The target is the addiction module toxin RelE from an unclassified Devosia.

Target sequence: MIIRWTQTAQRDRDDAIDYLMEESPQAALLVDQRIDDSLPILHHHPYAGRIGRARGTRELIVPDTPYIAVYRVEGQEILILRLVHMARH

Starting nanobody, numbered sequentially along the chain rather than by an antibody scheme: EVQLVESGGGLVRAGGSLRLSCAASLRLGGSISVDIGWFRQDPGKEREFVAAINSNDGSTSYPDSVKGRFTISKDNARNAVYLQMNNLKPEDTAVYYCAVKLLGRRKSGGWHYWGQGTQVTVSS

Backbone model:
Amino acid sequence: MIIRWTQTAQRDRDDAIDYLMEESPQAALLVDQRIDDSLPILHHHPYAGRIGRARGTRELIVPDTPYIAVYRVEGQEILILRLVHMARH
Amino acid sequence: EVQLVESGGGLVRAGGSLRLSCAASLRLGGSISVDIGWFRQDPGKEREFVAAINSNDGSTSYPDSVKGRFTISKDNARNAVYLQMNNLKPEDTAVYYCAVKLLGRRKSGGWHYWGQGTQVTVSS
């Protein structure tokens, strides 16, 4: 399975990192690392996320962060659709 | 917490070479672009910039005082940065510090994280 980020999801991630950089550069780095460390589970376990709020989507909680990756399984690809903060989801 | 550990310092004769290493506790090559660099300082003086490398595009920067003698490089697999110092001179004697600056899209500023330093001494 190949993991791909939509332009929208990448913008969500960039915006989250920019916000965290203003609060705490260390928090931004840790969240970025947590995203990189958690999403690879989907290579072997594409349905590890819970069923999402939107039809046909799933949600993977990024451990030890307030962020959720919203994704869809499409053939041999995992398509990351959004990265959202739990408080706004 | 980001921790940086320098190694490879020591005593060397003028004209000799040393290679410094900087190991980081967190991966430095993710989606966040970082500059990793080296600074040096004698007691009671200001820190002097020595070298930097960007984690994403590999671009490097050096002041004239070391250009052509020092080379910075990175090894993403080992999460490490190296400073190759050739043709060392007595004026290169200092404590050398590894440093990291996180680069946001809208933010630039000072260096966020610093190592403890490693002593380099160049004898004549």
């Amino acid at each position: 399975m190949i993991i791909r980020w939509t332009q929208t999801a990448q913008r969500d991630r960039d915006d989250a990192i920019d916000y965290l950089m203003e609060e705490s550069p260390q928090a931004a780095l840790l969240v970025d690392q947590r995203i990189d460390d958690s999403l690879p589970i989907l290579h072997h376990h594409p349905y590890a996320g819970r069923i999402g709020r939107a039809r046909g989507t799933r949600e993977l909680i990024v451990p030890d962060t307030p962020y959720i990756a919203v994704y869809r399984v499409e053939g041999q690809e995992i398509l990351i659709l959004r990265l959202v903060h739990m408080a706004r989801h | 917490e980001v921790q940086l550990v320098e190694s490879g310092g020591g005593l060397v004769r003028a004209g000799g070479s040393l290679r410094l290493s900087c190991a980081a506790s967190l991966r430095l090559g993710g989606s966040i672009s970082v500059d990793i660099g080296w600074f040096r300082q004698d007691p009671g003086k200001e820190r002097e910039f020595v070298a930097a490398i960007n984690s994403n595009d590999g671009s490097t920067s050096y002041p004239d005082s070391v250009k052509g003698r020092f080379t910075i490089s990175k090894d993403n697999a080992r999460n490490a940065v190296y400073l190759q110092m050739n043709n060392l001179k007595p004026e290169d004697t200092a404590v050398y510090y590894c440093a990291v600056k996180l680069l946001g899209r809208r933010k630039s500023g000072g260096w966020h994280y610093w190592g403890q330093g490693t002593q380099v001494t160049v004898s004549s």

All structures and outcomes here are computed predictions and may not reflect real binding.

## Step 1: Position 30

Q: What does G30S, in CDR1, do to the starting design?

A: It brings a large predicted gain and becomes the baseline. The starting design cannot be placed reliably on the target. Now the binder's Ser30 hydrogen-bonds to target Asp36, and its backbone bonds to both Asp32 and Asp36. Serine adds a hydroxyl and is less flexible than glycine, which may help settle the loop against these acids.

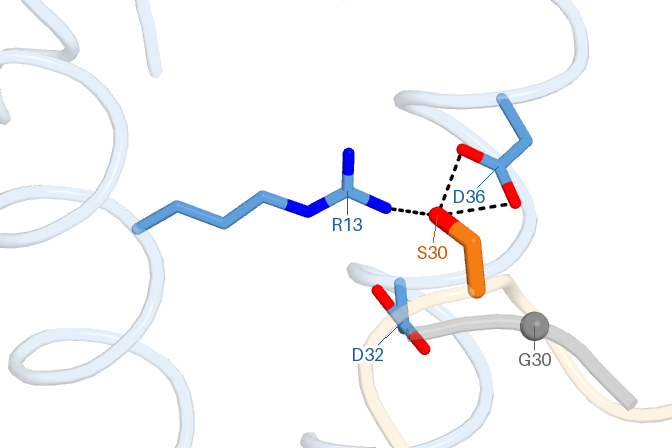
G30S near target Arg13, Asp32 and Asp36, with the old residue in gray, the new in orange and the target's in blue. Throughout, dashed lines are the polar contacts of just the one model drawn; a bond that most other predictions lack is treated as absent in the text.

## Step 2: Along CDR3

Q: How do K101R, K107R, G109S and H112L fare together?

A: Predicted binding is stronger, and all four join the baseline. Where Lys107 had no lasting contact, Arg107 forms a salt bridge with target Glu22, bonds to Asp18 through a backbone hydrogen bond and lies against Asp18, Met21 and Glu22. Ser109 newly meets target Pro25, which Leu112 touches as histidine did. Position 101 stays out of contact.

The binder's Arg105 trades target Asp15 and Asp18 for Asp14, while Arg106 picks up the two it leaves. Spreading arginines along this acidic helix plausibly helps, though no single mutation can be credited.

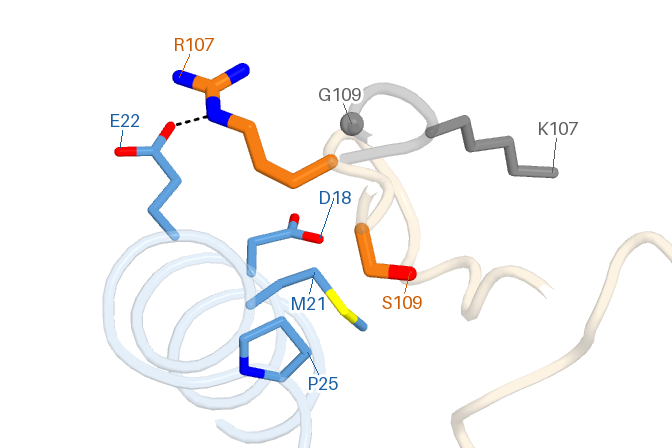
K107R and G109S near target Asp18, Met21, Glu22 and Pro25, with the old binder laid onto the new pose.

## Step 3: Position 29

Q: What follows from G29S in CDR1?

A: The variant comes out far behind in the prediction and is dropped. The binder's Gly29 only grazed target Asp32, Gln33 and Asp36, whereas serine rests on Asp32 and hydrogen-bonds to it. However, binder Ser31 leaves target Arg13, and Ile32 loses Met21 and its backbone bond to Asp32. Binder Arg105 returns to Asp15 and Asp18. A new hydrogen bond can evidently come with rearrangements across both loops.

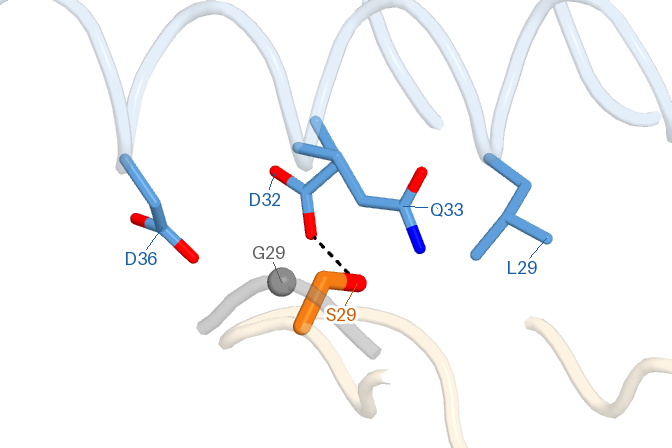
G29S beside target Leu29, Asp32, Gln33 and Asp36.

## Step 4: Positions 34, 101, 107 and 112

Q: What happens with V34I in CDR1 plus R101K, R107K and L112D in CDR3?

A: The result is a large predicted loss, so the baseline stands. Lys107 keeps the positive charge but none of arginine's contacts with target Asp18, Met21 and Glu22, perhaps because it lacks the broad, flat guanidinium group. Asp112 still touches target Pro25, though a charge is a poor chemical match for that ring. Positions 34 and 101 remain out of contact. CDR1 gains hydrogen bonds, but binder Arg106 loses Asp15 and Ser109 loses Pro25.

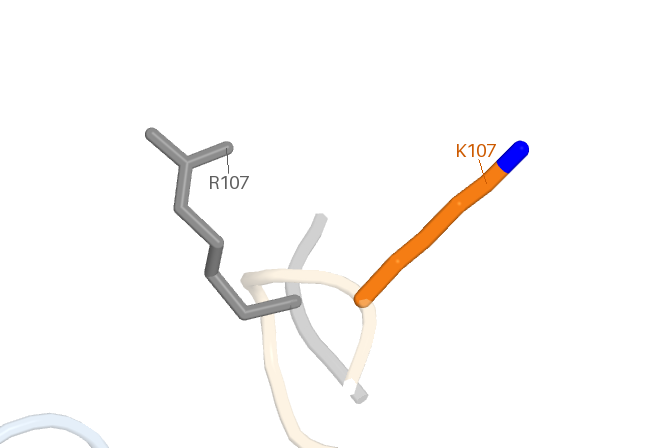
R107K, with the old binder laid onto the new pose and no target residues drawn.

## Step 5: Positions 29, 102 and 112

Q: How does G29H in CDR1 do alongside L102W and L112V in CDR3?

A: Predicted binding is much weaker, and none is kept. The binder's His29 leans on target Leu29 instead of skimming Asp32, Gln33 and Asp36. Trp102 keeps target Met21 but swaps Pro25 for Leu29, and the shorter Val112 no longer reaches Pro25. Binder Ile32 also loses its backbone bond to Asp32. Uncovering Pro25 may be costly, but the three effects cannot be separated.

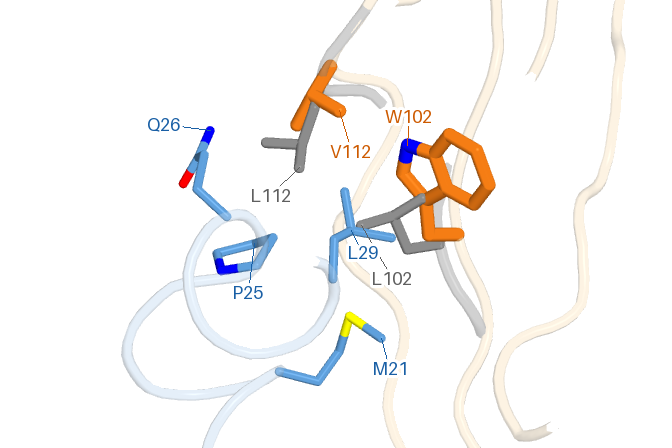
L102W and L112V near target Met21, Pro25, Gln26 and Leu29.

## Step 6: Position 103

Q: What is the effect of L103G in CDR3?

A: It is predicted to diminish binding sharply and is discarded. Leu103 only brushed target Met21, yet with glycine that contact goes and the pose shifts. Binder Ser30 loses its backbone bonds to Asp32 and Asp36 and bonds to Gln33, while Arg105 and Arg106 find new acidic partners. A side chain at 103 probably supports the loop's shape, even though it contributes little directly.

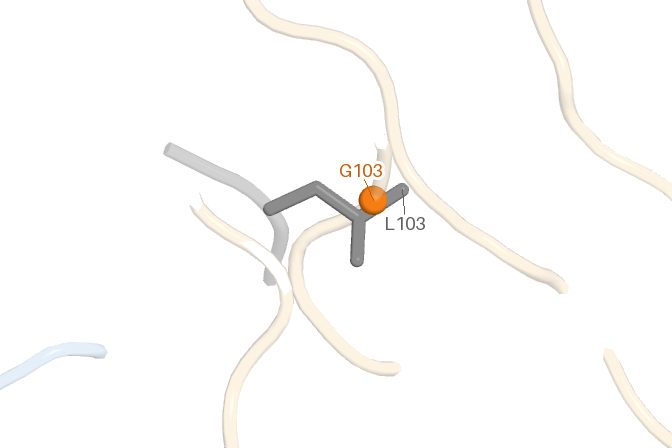
L103G, with the old binder laid onto the new pose and no target residues drawn.

## Step 7: Positions 32, 102 and 109

Q: Where do I32Y in CDR1 and L102Y and S109W in CDR3 leave the design?

A: It falls far behind in the prediction, and the baseline is unchanged. The variant has no dependable pose. In the baseline, binder Ile32 nestles among target Ile17, Met21, Ala28, Leu29 and Asp32, Leu102 covers Met21 and Pro25, and Ser109 meets Pro25. Three aromatic side chains may be too bulky for this largely nonpolar patch, although any one could be responsible.

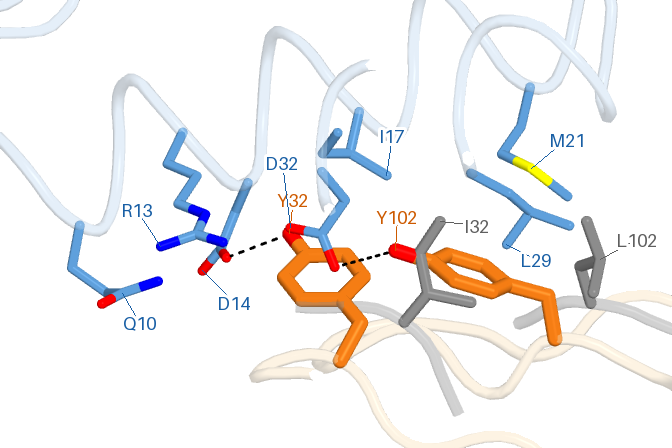
I32Y and L102Y with target Gln10, Arg13, Asp14, Ile17, Met21, Leu29 and Asp32.

## Step 8: Positions 29, 34 and 103

Q: What comes of G29S and V34A in CDR1 combined with L103V in CDR3?

A: The trio is predicted to boost binding and forms the new baseline. Binder Ser29 replaces glycine's faint contacts with a hydrogen bond to target Asp32 and packing against Asp32 and Gln33. Ala34 stays off the target, and Val103 grazes Met21 as leucine did. Binder Arg27 gains packing on Gln33 and Ser31 a bond to Asp32.

G29S alone was a large predicted loss, so its value depends on V34A, L103V or both. Those smaller side chains may let the loops settle differently, but the contacts do not show how. As in step 3, Ser31 loses its packing on Arg13 and Ile32 its backbone bond to Asp32, so those losses alone cannot explain that earlier result.

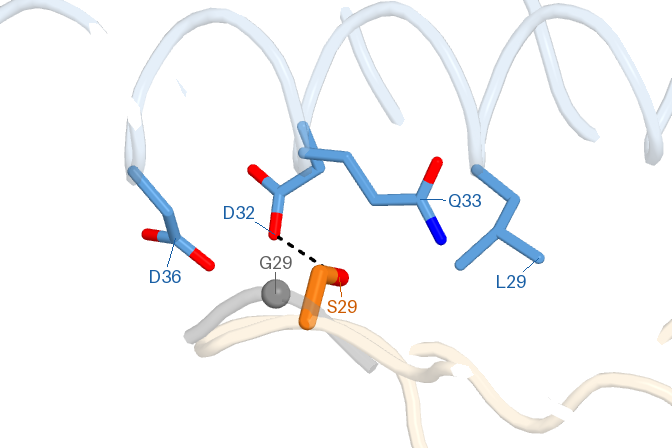
G29S among target Leu29, Asp32, Gln33 and Asp36.

## Step 9: Position 102

Q: How does L102I in CDR3 compare with the baseline?

A: It comes out behind in the prediction, so leucine stays. Both isomers touch target Met21, Pro25 and Leu29. The contact changes lie in CDR1: Ser31 gains bonds to target Gln10 and Asp14, Arg27 lets go of Gln33, and Ser29 exchanges packing on Asp32 for a backbone bond. Isoleucine branches closer to the backbone, which may alter how the binder sits.

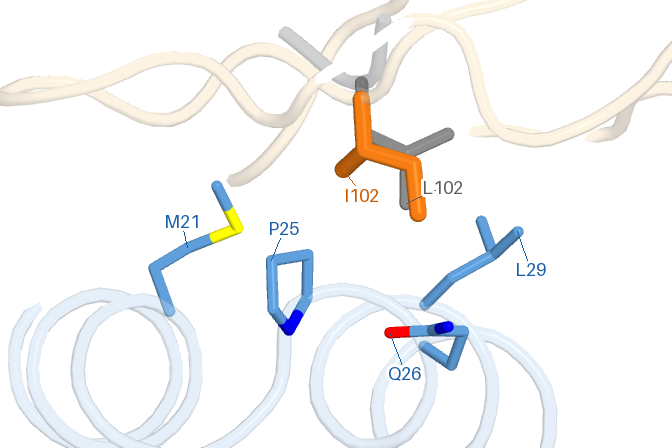
L102I near target Met21, Pro25, Gln26 and Leu29.

## Step 10: Position 110

Q: What does G110P do in CDR3?

A: Predicted binding is about the same, and the baseline keeps glycine. Proline adds a glancing contact with target Pro25, while binder Arg107 stops packing against Asp18. This spot at the rim seems to tolerate a rigid residue without benefiting from it.

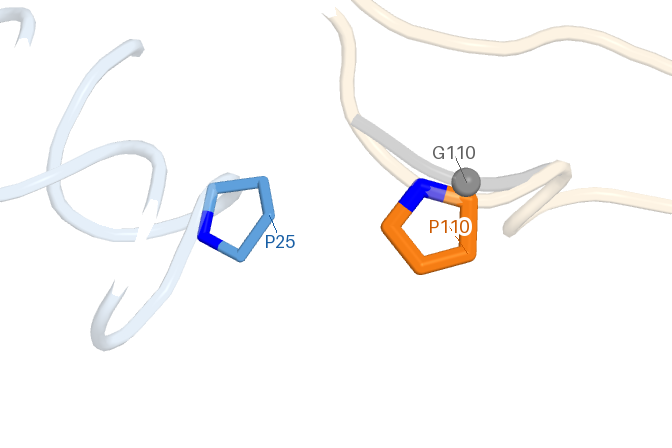
G110P beside target Pro25.

## Step 11: Positions 29, 102 and 109

Q: How do S29T in CDR1 and L102M and S109T in CDR3 perform?

A: They give a predicted loss and are not adopted. Binder Thr29 keeps serine's contacts with target Asp32 and Gln33, Met102 keeps leucine's with Met21, Pro25 and Leu29, and Thr109 adds Met21 to Pro25. The contacts do not explain the outcome, and conserving them does not guarantee an equal fit.

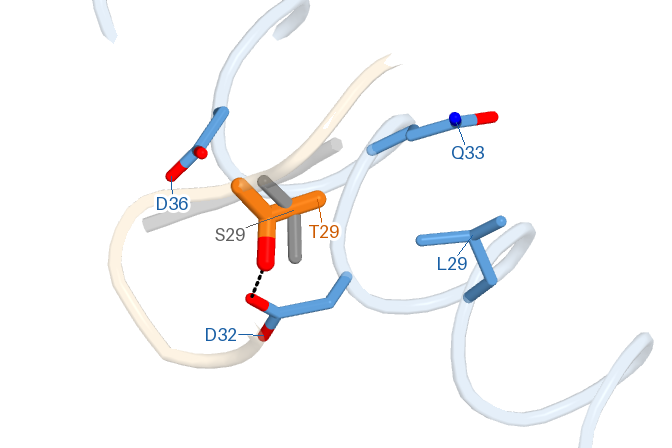
S29T with target Leu29, Asp32, Gln33 and Asp36.

## Step 12: Positions 28 to 30 and 106

Q: What results from L28I, S29N and S30N in CDR1 with R106H in CDR3?

A: Predicted binding is far weaker, and the set is rejected. Binder Ile28 loses leucine's light contacts with target Leu29 and Gln33. Asn29 no longer bonds to Asp32, and Asn30 gives up Asp36 and merely brushes Gln10. His106 hydrogen-bonds to Asp18, but, being mostly uncharged, replaces neither of arginine's salt bridges with Asp15 and Asp18. Both loops lose polar anchors, and either could account for the drop.

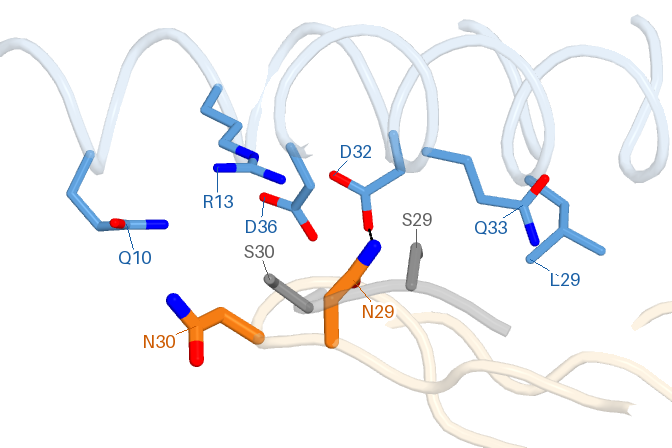
S29N and S30N near target Gln10, Arg13, Leu29, Asp32, Gln33 and Asp36.

## Step 13: Positions 31, 105, 107 and 113

Q: What about S31R in CDR1 with R105Y, R107N and Y113R in CDR3?

A: This is a large predicted loss, leaving the baseline in place. No reliable pose emerges. Binder Ser31 had bonded to target Arg13 and Asp32, so arginine there would bring bulk and like charge next to Arg13. Tyr105 and Asn107 cannot reproduce the salt bridges to Asp14 and Glu22, while Tyr113 had only skimmed Gln26. Charge mismatch is a plausible, unisolated cause.

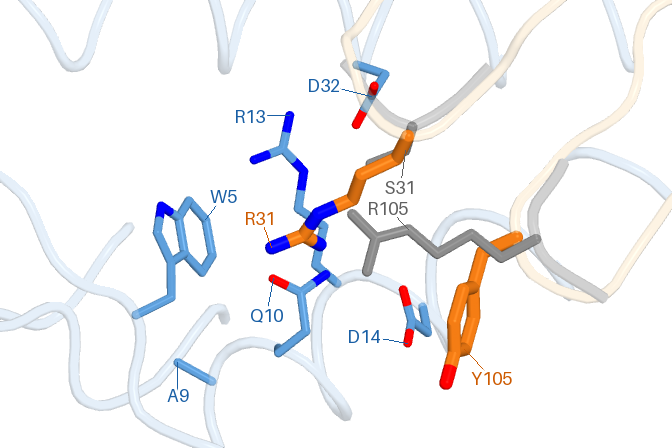
S31R and R105Y near target Trp5, Ala9, Gln10, Arg13, Asp14 and Asp32, with the variant laid onto the earlier design's pose.

## Step 14: Position 112

Q: What is the outcome of L112I in CDR3?

A: The prediction is essentially level, and leucine is retained. Isoleucine preserves the contact with target Pro25 and adds Gln26. Unlike position 102, this site appears to accept either isomer.

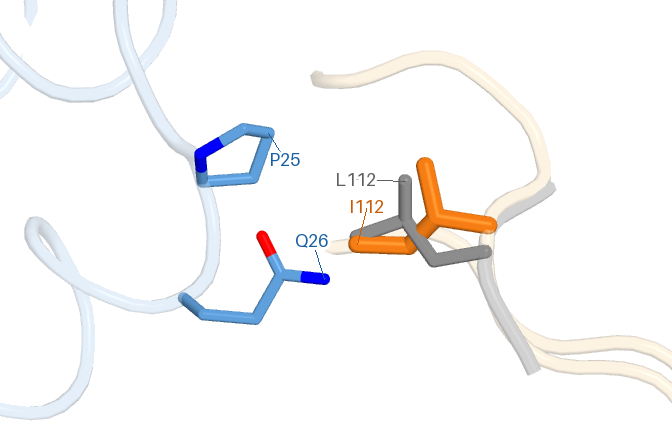
L112I beside target Pro25 and Gln26.

## Step 15: Position 29

Q: How does S29N in CDR1 fare by itself?

A: It comes out far behind in the prediction and is set aside. Binder Asn29 hydrogen-bonds to target Asp36 as well as Asp32, but loses serine's packing on Asp32 and Gln33. Neighboring Ser30 loses its bonds to Asp36, suggesting that the longer side chain disrupts this anchor. Binder Arg105 again takes up Asp15 and Asp18, without rescuing the design.

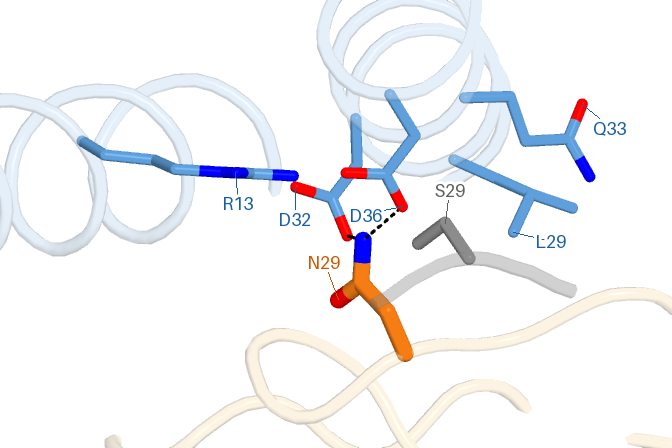
S29N with target Arg13, Leu29, Asp32, Gln33 and Asp36.

## Step 16: Positions 26, 104, 105 and 107

Q: What do L26H in CDR1 and G104Y, R105K and R107V in CDR3 produce?

A: Together they are predicted to diminish binding, and the baseline holds. Where Gly104 hardly met target Met21, tyrosine hydrogen-bonds to Asp14 and lies along Ile17, Asp18 and Met21. Lys105 keeps the Asp14 salt bridge. However, Val107 forfeits Glu22 and Asp18, and His26 loses a faint contact with target Leu29. Binder Arg106 also loses Asp15, and Ser31 loses Arg13. The missing salt bridges may outweigh the tyrosine's contacts, whose own worth is untested.

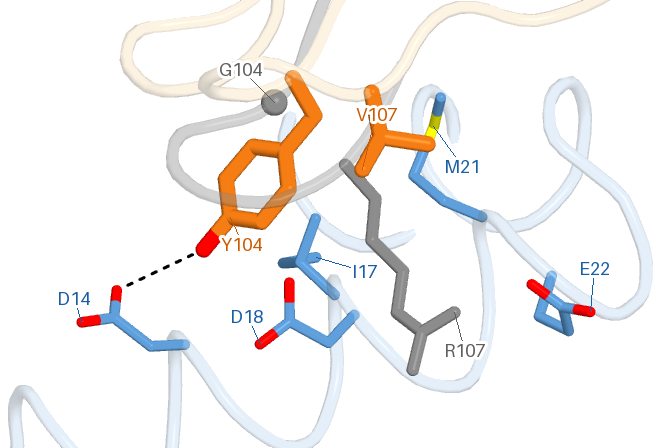
G104Y and R107V near target Asp14, Ile17, Asp18, Met21 and Glu22.

## What the predictions favor

The best design is the baseline from step 8, carrying G29S, G30S, V34A, K101R, L103V, K107R, G109S and H112L. It comes out far ahead of the start in the prediction, with a confidently modelled interface.

Final sequence: EVQLVESGGGLVRAGGSLRLSCAASLRLSSSISADIGWFRQDPGKEREFVAAINSNDGSTSYPDSVKGRFTISKDNARNAVYLQMNNLKPEDTAVYYCAVRLVGRRRSSGWLYWGQGTQVTVSS

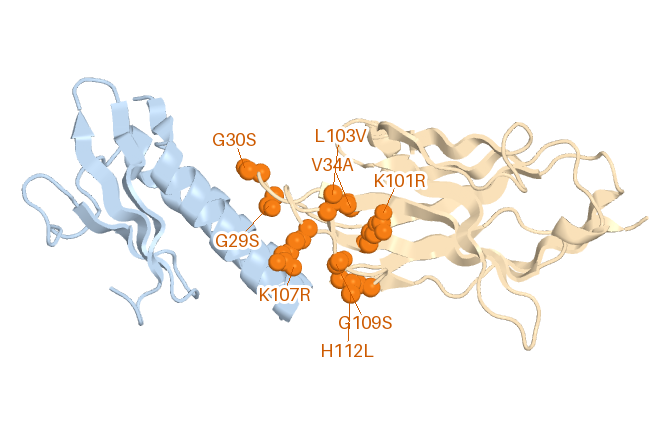
The whole final complex, with the target in pale blue, the binder in pale orange and side chains that differ from the start as orange spheres.

In CDR1, the predictions favor small hydrogen-bonding residues. Ser30 pairs with target Asp36 and is the only mutation that gives a predicted gain alone. Ser31 links target Arg13 and Asp32, and Ser29 suits Asp32 and Gln33, though only in the design that also carries Ala34 and Val103. Binder Arg27 adds a salt bridge to Asp37.

The target's nonpolar patch favors medium aliphatic side chains: binder Ile32 against Ile17, Ala28 and Leu29, Leu102 against Met21, Pro25 and Leu29, and leucine or isoleucine at 112 joining Ser109 on Pro25. Its acidic stretch favors positive charge in CDR3, with Arg105 facing Asp14, Arg106 facing Asp15 and Asp18, and Arg107 facing Glu22.

The clearest things to avoid in the binder are asparagine at 29, isoleucine at 102 and glycine at 103, each a predicted loss alone. Combined mutations also argue, less directly, against aromatic bulk at 32, 102 and 109 and against replacing Arg106 or Arg107.